# An antibody Fv against the helical face of a Dickeya LprI-like protein

The surface covered by this antibody Fv was almost entirely helical, with hydrophobic and aromatic side chains lying among acidic residues and lysines. It belonged to a lysozyme inhibitor LprI-like N-terminal domain-containing protein from Dickeya. Every structure and every effect on binding described here was computed, and none was measured.

Target sequence: MKVLVFFVLVLSFSSQANEIQSCYDKKVTAYIQSCMELLSHKEAEKYNIIYHDFIKNIHRDDLANYDDFIASIDEAKVFWEKYSVSECKAEGLLNIKDSPAYSIAYNECMVKAYKERVAFYKKYPF

Starting Fv: VH: QVELVQSGAEVKKPGESLKISCKGSGYSIEYLDIGWVRQAPGKGLEWMGIISLVTLLIRYSPSFQGQVTISADKSISTAYLQWSSLKASDTAMYYCATPITGQFGLAYWGQGTLVTVSS VL: DIALTQPASVSGSPGQSITISCTGTSSEIGGYNDVSWYQQHPGKAPKLMIYDDDDRPSGVSNRFSGSKSGNTASLTISGLQAEDEADYYCSSVNVKNRRYVFGGGTKLTVL

This is the structural model for those sequences.
């Protein structure tokens, strides 16, 4: 049982690191940049799909305050996007602005942010 | 890539109703917000409002609240702009535009719909 | 309905740099507001040139740069070319309420 739990955690961590690491395995900076930009775009698309499914599965009859809930969730989504972009810009700015290294750092940060937000919607405590 | 295709030019008389459309295509379009922008002849851009194709929440500019109706049919990824009674001052080019995820600038624009209301 | 203030026109010669200003209140430019810049050639839809104050979309020349300081945003175009002759609009969006506002526009003439 302890070995099984430990093995699952290692696999989960390795899987996440593998997606980002597979971009770094390209070696050539231009290819690393393109890979990370594409990965960030794919994660944004998953995030949009999951948000759509999250809203779709909330029925008006399930909540007394449906309209206020949807408005609050929409506001939270907008603030989360602004927060995440600002935070990831700061990580990018540890490199020269508009450099390939800036783009790589920014997009890696966004990949992690989108994955975390997808988990937030999937685990929402109704 | 996202594409926004608007309905064709309209020539109308004052007092007539009108509904123009903006149809989106491309990945994630059903999850995008569609905004409307007016440009009167020889004038600048004016923000009218925005609708979410996910929640159907609408946010009007104060200047246009009660003056137009923004709506959408998310099953066909289409937003609408509607007047119940056109005025000559509604003569303008009308653009739809959309931000994309992680960006707040209006990244994609429709080709525009010219509405002419003859006095 | 609240307009940002831009100069009505600016001009420059090929190869020069020019700057277009966009001024608002702290509630329009500062705080939770993001500034964007749009280029519009006659008869065409606007094109996004700068977003989030200073970011450039893919496919936009690095001759275009944005900045923001206090309640003033700026678009700088370096190495002016004839095709840069267009109308330029700034816009801000309040992230909280999704309220967009536009500046009055600036006509750029390349002499």
């Amino acid at each position: 049982m302890k070995v099984l739990v430990f093995f699952v955690l290692v696999l989960s961590f390795s899987s996440q690191a593998n997606e980002i690491q597979s971009c770094y395995d390209k070696k050539v900076t231009a290819y690393i940049q393109s890979c990370m930009e594409l990965l960030s775009h794919k994660e944004a698309e998953k995030y949009n799909i999951i948000y759509h499914d999250f809203i779709k599965n909330i029925h008006r009859d399930d909540l007394a305050n449906y309209d206020d809930f949807i408005a609050s969730i929409d506001e939270a989504k907008v603030f989360w996007e602004k927060y995440s972009v600002s935070e990831c810009k700061a990580e990018g700015l540890l490199n020269i602005k508009d450099s390939p290294a800036y783009s790589i750092a920014y997009n890696e940060c966004m990949v992690k942010a989108y994955k975390e937000r997808v988990a937030f919607y999937k685990k929402y405590p109704f | 890539q996202v594409e926004l295709v608007q309905s064709g030019a309209e020539v109308k008389k004052p007092g007539e109703s009108l509904k123009i459309s903006c149809k989106g295509s491309g990945y994630s379009i059903e999850y995008l917000d569609i905004g409307w922008v007016r440009q009167a002849p020889g004038k600048g851009l004016e923000w009218m409002g925005i609708i979410s194709l996910v929640t159907l929440l609408i946010r009007y500019s104060p200047s246009f609240q009660g003056q137009v109706t923004i709506s959408a049919d998310k099953s066909i990824s289409t937003a609408y702009l509607q007047w119940s009674s056109l005025k000559a001052s509604d003569t303008a080019m009308y653009y739809c535009a959309t931000p994309i995820t992680g960006q707040f600038g209006l990244a994609y624009w429709g080709q525009g719909t010219l509405v002419t209301v003859s006095s | 309905d609240i307009a940002l203030t831009q100069p009505a026109s600016v001009s420059g010669s090929p190869g020069q740099s020019i700057t277009i200003s966009c001024t608002g209140t702290s509630s329009e430019i500062g705080g939770y507001n993001d500034v964007s810049w749009y280029q519009q050639h006659p008869g065409k839809a606007p094109k996004l040139m700068i977003y989030d104050d200073d970011d450039r979309p893919s496919g936009v020349s690095n001759r275009f740069s944005g900045s923001k300081s206090g309640n003033t945003a700026s678009l700088t175009i370096s190495g002016l070319q004839a095709e840069d002759e267009a109308d330029y609009y700034c816009s801000s969006v309040n992230v909280k309420n999704r309220r967009y506002v536009f500046g009055g526009g600036t006509k750029l003439t390349v002499l």

Heavy- and light-chain residues carry the prefixes H: and L:, and target residues carry none. Numbering is sequential along each chain. Each round began from the parent, the best design up to that point.

## CDR-H1 along E45 to H52

Round 1 introduced H:S28Y/H:Y31Q. The serine had hydrogen-bonded to E45, and the tyrosine had lain across N48, I49 and H52. In this variant, predicted recognition of the target was poorer, and the starting design remained the parent. The Fv could not be placed reliably, so there were no new contacts to interpret, and neither mutation could be blamed alone.

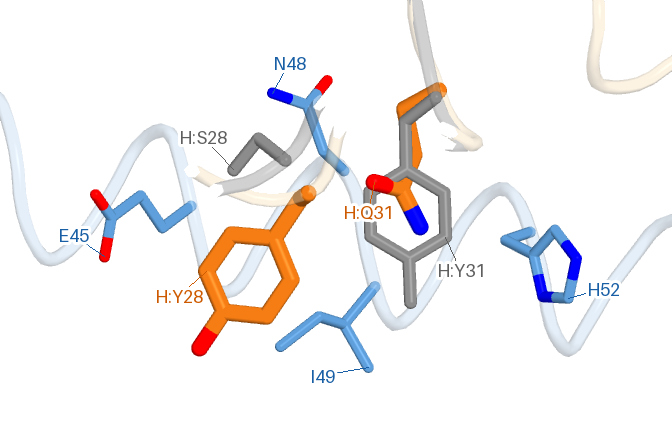
H:S28Y/H:Y31Q, with old side chains in gray, new ones in orange, and target residues E45, N48, I49 and H52 in blue. Each close-up shows one of several predicted models, with close polar atoms joined by dashes; some don't hold up in repeat predictions, and the text doesn't count them.

## CDR-H3, CDR-H2 and the stretch from I70 to V85

Round 2 made H:G102V, at a glycine that only grazed E81 and V85. The variant was predicted to be affinity-enhancing and became the parent. The valine packed against E81, V85 and Y114 and made a backbone hydrogen bond to E81, while neighbouring H:T101 gave up its contact with Y114. A small branched side chain probably filled space that glycine had left empty.

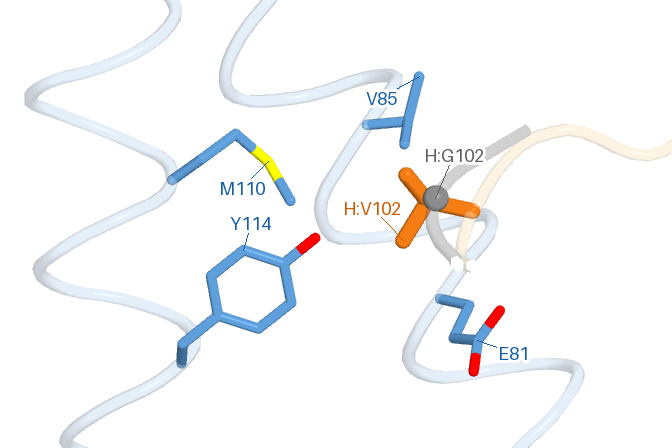
H:G102V beside E81, V85, M110 and Y114.

Round 3 combined a CDR-H1 and a CDR-H2 mutation, H:E30Q/H:L57V. The glutamate had no persistent partner on the target, and the leucine rested on I70 and D74. Affinity was expected to increase, and both mutations were carried forward. H:Q30 just brushed H52, H:V57 kept only the D74 contact, and L:D34 recovered a packing contact with K82 seen at the start. These contacts did not explain the gain, and the two mutations were not separated.

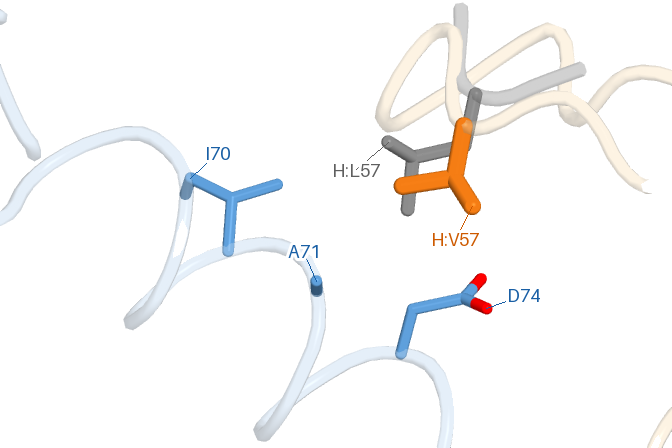
H:L57V with I70, A71 and D74.

Round 4 tested H:F104N, replacing a ring that sat against V78 and K82. With the asparagine in place, modelled binding fell sharply, and the phenylalanine was kept. The new residue made no lasting contact with the target. It was presumably too short and polar to cover the valine and the aliphatic part of the lysine.

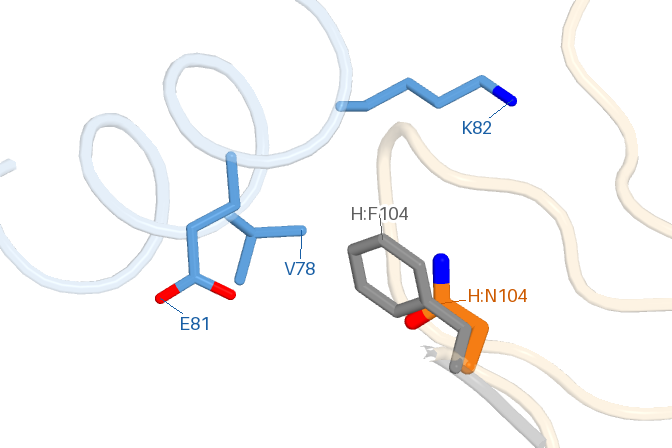
H:F104N with V78, E81 and K82.

Round 5 made H:V102H, at the valine that contacted E81, V85 and Y114. Predicted recognition was much poorer, so the valine stayed. Histidine held on to V85 alone, without the backbone hydrogen bond, and H:T55 lost a contact with Y51. Taken with the glycine result, this suggested a site that rewards a compact nonpolar group but cannot seat a larger, polar ring.

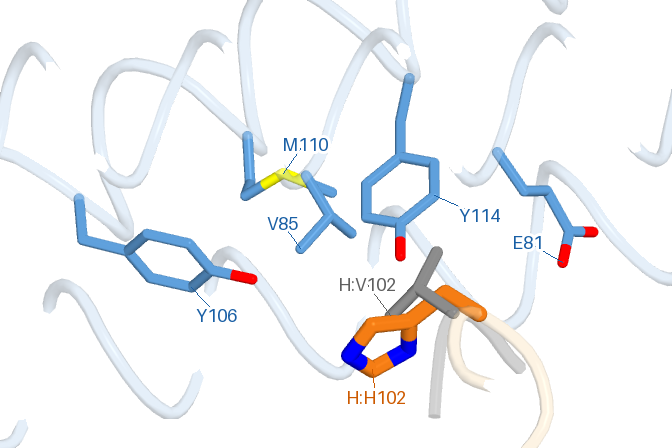
H:V102H among E81, V85, Y106, M110 and Y114.

Round 6 introduced H:V57K/H:F104M, where the valine had touched D74 and the phenylalanine V78 and K82. The variant was computed to be strongly affinity-lowering and was dropped. No dependable model of the complex emerged. Loss of the ring would fit the asparagine result, but the lysine might equally have contributed, despite the acidic residue nearby.

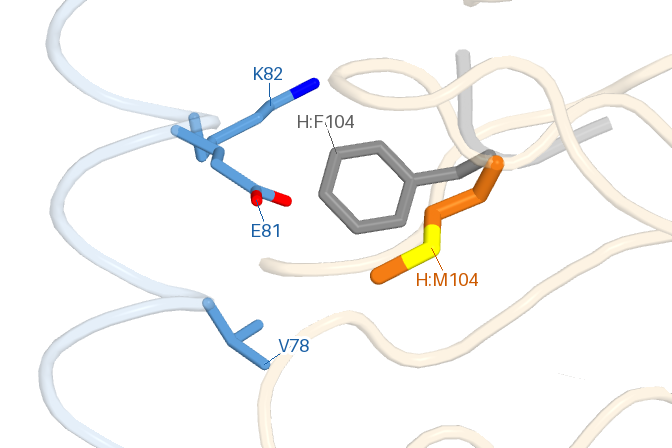
H:F104M with V78, E81 and K82.

## The side chains of CDR-H1

Round 7 tried H:Y31D, at the tyrosine spanning N48, I49 and H52. Affinity was expected to decrease, and the parent was retained. The aspartate still touched N48 and formed a salt bridge with K77, but no longer covered I49 or H52, and H:T55 came away from Y51. An ion pair, which must pay for shedding water, apparently could not replace the broad packing of the ring.

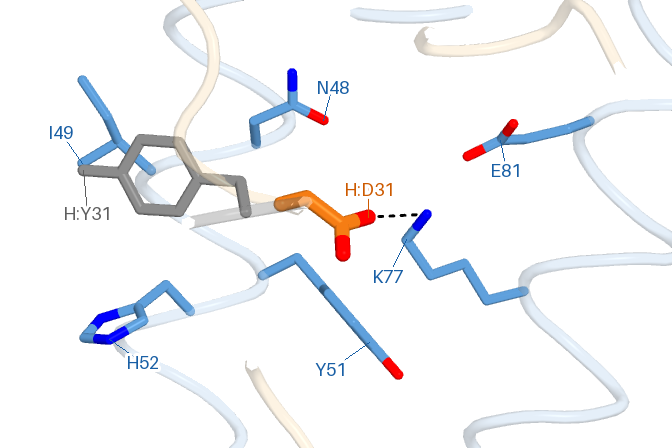
H:Y31D with N48, I49, H52 and K77 among the surrounding target residues.

Round 8 made H:Y27W. In this parent the tyrosine both leaned on E45 and hydrogen-bonded to it. With tryptophan in place, predicted binding fell, and the mutation was discarded. The indole still packed against E45 but made no hydrogen bond. Its extra bulk may have fitted poorly, and the missing bond need not have been the cause.

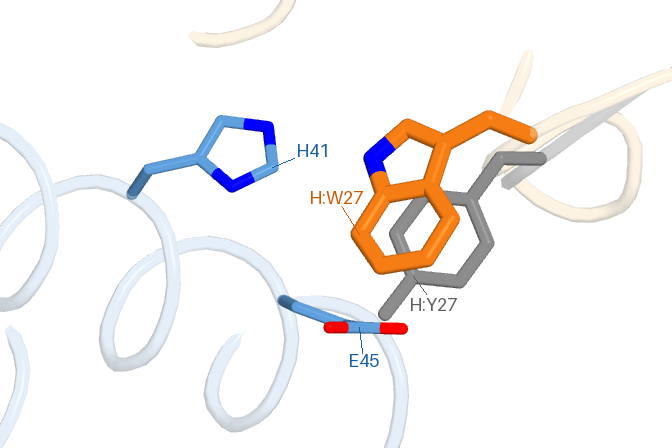
H:Y27W near H41 and E45.

Round 9 shortened the glutamine that brushed H52, through H:Q30N. Modelled recognition was poorer in this variant, and glutamine remained. Asparagine made the same marginal contact, so the interface offered no clear reason for the difference.

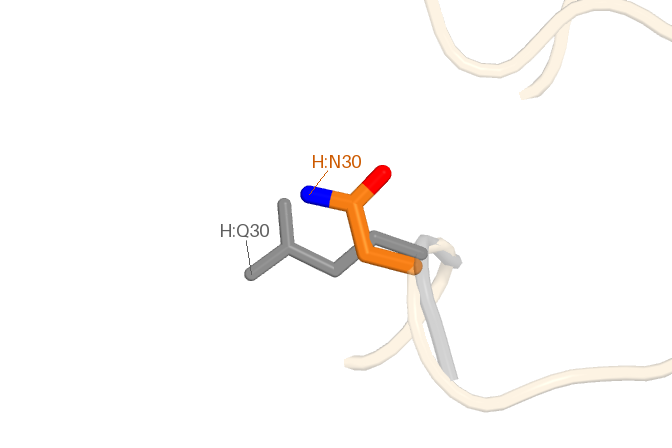
H:Q30N, with no target residue near enough to be drawn.

## CDR-L3 over V78 and F79

Round 10 introduced L:R98Y, at an arginine lying against V78. The variant was predicted to enhance affinity and became the parent. Tyrosine packed on the same valine. Elsewhere, H:T55 exchanged its contact with Y51 for one with D74, and L:K96 slipped off F79. A neutral ring may suit a hydrophobic partner better than a charged side chain does, although these other shifts left the cause uncertain.

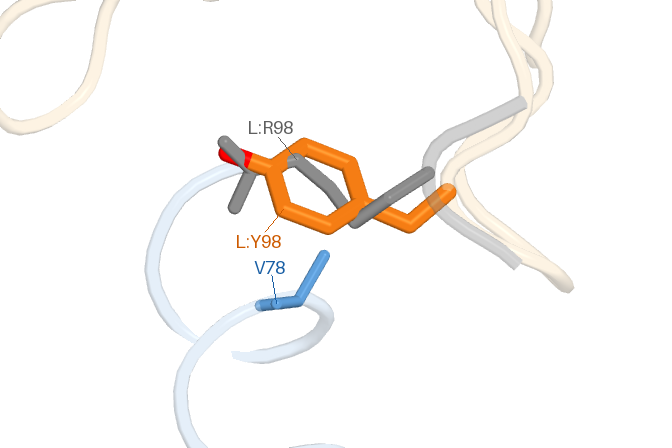
L:R98Y beside V78.

Round 11 made L:K96Y, at a lysine that by then only skimmed E75 and F79. Affinity was expected to increase, and the mutation was carried forward. The tyrosine settled against F79, and packing between two aromatic side chains was the likely source of the gain.

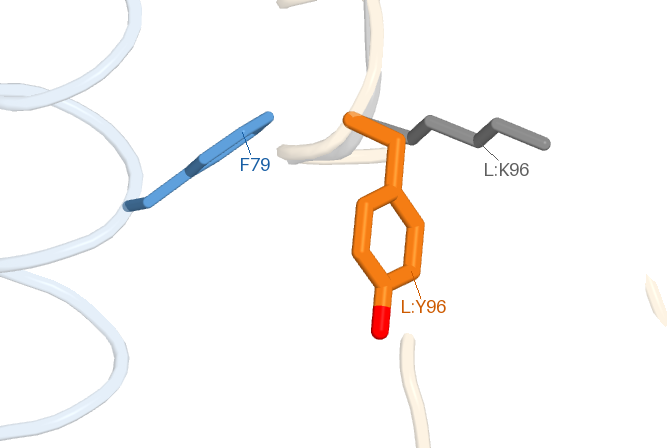
L:K96Y beside F79.

## The heavy-chain loops around E45, N48 and D74

Round 12 tested H:Y27V, at a tyrosine that in the current parent simply rested on E45. With valine in place, computed binding stayed about level, and the parent was unchanged. Valine scarcely reached E45. That contact therefore seemed to be worth little, which favoured bulk as the explanation for the earlier tryptophan result.

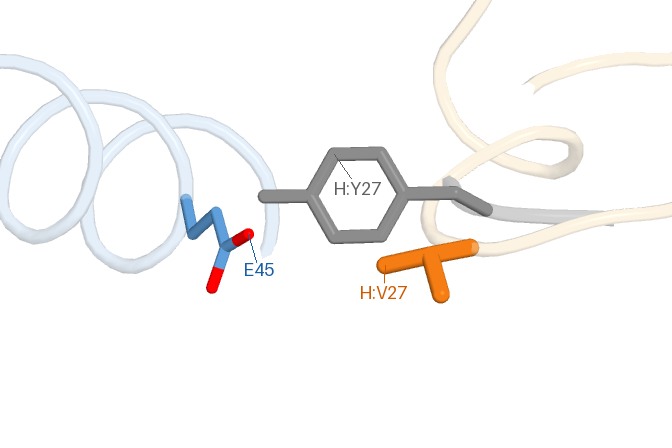
H:Y27V near E45.

Round 13 combined H:Y31P/H:S52D. The tyrosine had covered N48, I49 and H52, while the serine lay at the edge of contact with D74. Predicted recognition was far poorer, and neither mutation was kept. Proline found no stable partner. H:D52 hydrogen-bonded to Y51 and formed a salt bridge with K77, but also sat close to the like charge of D74.

The surrounding contacts shifted as well: H:S28 and H:I29 engaged H41 and H:L32 met N48, while H:Y27 left E45 and H:T55 no longer packed on D74. Loss of the ring, a rearranged CDR-H1 and charge repulsion were all plausible causes that this pair could not distinguish.

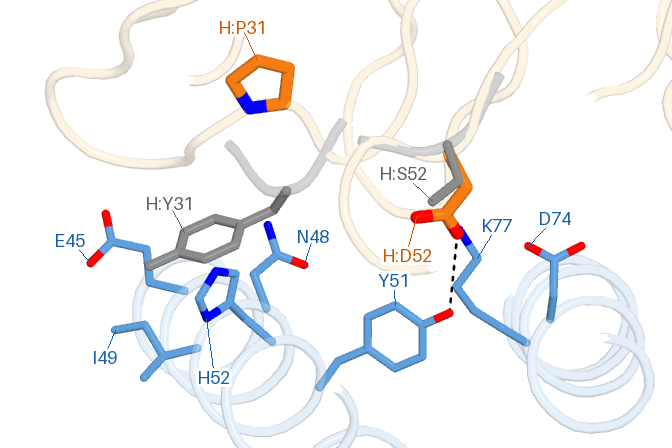
H:Y31P/H:S52D with E45, N48, I49, Y51, H52, D74 and K77.

Round 14 made H:T101V, at a threonine that packed against Y47 and hydrogen-bonded to N48. The variant was computed to be affinity-lowering, and threonine stayed. Valine touched both residues but lacked the hydrogen bond. Because the two side chains are nearly the same shape, the loss probably reflected the missing hydroxyl.

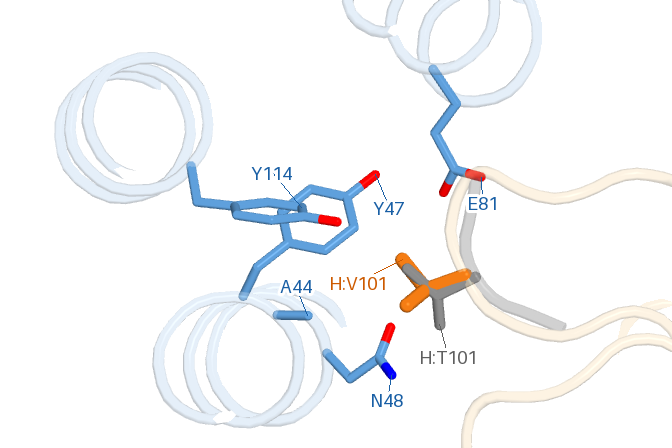
H:T101V with A44, Y47, N48, E81 and Y114.

## The interface as a whole

The best design was the parent established in round 11, carrying H:E30Q/H:L57V/H:G102V/L:K96Y/L:R98Y. Its predicted binding was far better than that of the starting Fv, and its interface was modelled with confidence.

Final Fv: VH: QVELVQSGAEVKKPGESLKISCKGSGYSIQYLDIGWVRQAPGKGLEWMGIISLVTLVIRYSPSFQGQVTISADKSISTAYLQWSSLKASDTAMYYCATPITVQFGLAYWGQGTLVTVSS VL: DIALTQPASVSGSPGQSITISCTGTSSEIGGYNDVSWYQQHPGKAPKLMIYDDDDRPSGVSNRFSGSKSGNTASLTISGLQAEDEADYYCSSVNVYNYRYVFGGGTKLTVL

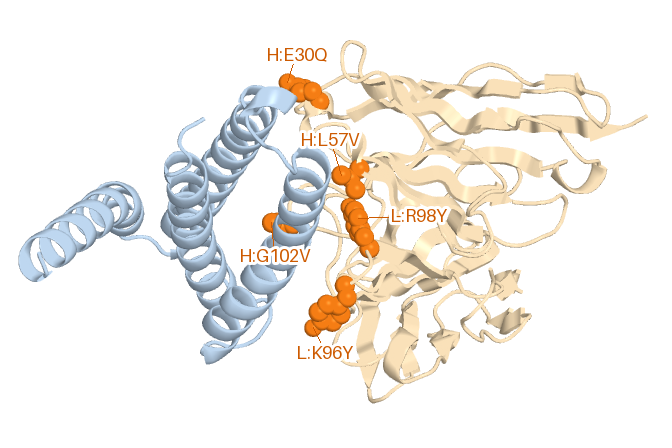
The final complex, with the target in pale blue, the Fv in pale orange, and side chains that differ from the start as orange spheres.

The predictions favoured a closely fitted CDR-H3: a hydroxyl at H:101 for N48, a compact hydrophobic side chain at H:102 against E81, V85, M110 and Y114, and phenylalanine at H:104 over V78 and K82. Around it they favoured tyrosines, at H:31 across N48, I49 and H52, at L:96 on F79 and at L:98 on V78. Glutamine was preferred to asparagine at H:30 for no evident reason, while H:27 tolerated a smaller residue.

Salt bridges completed the modelled interface, from H:R59 to D74 and from light-chain aspartates to K82, K89 and K97, although no round tested them. On these predictions, the changes to avoid were trading the rings at H:31 or H:104 for short polar groups, removing the hydroxyl at H:101, and putting a bulkier ring at H:102 or H:27. Neither variant that gained a salt bridge to K77 while giving up aromatic packing was predicted to bind as well as its parent.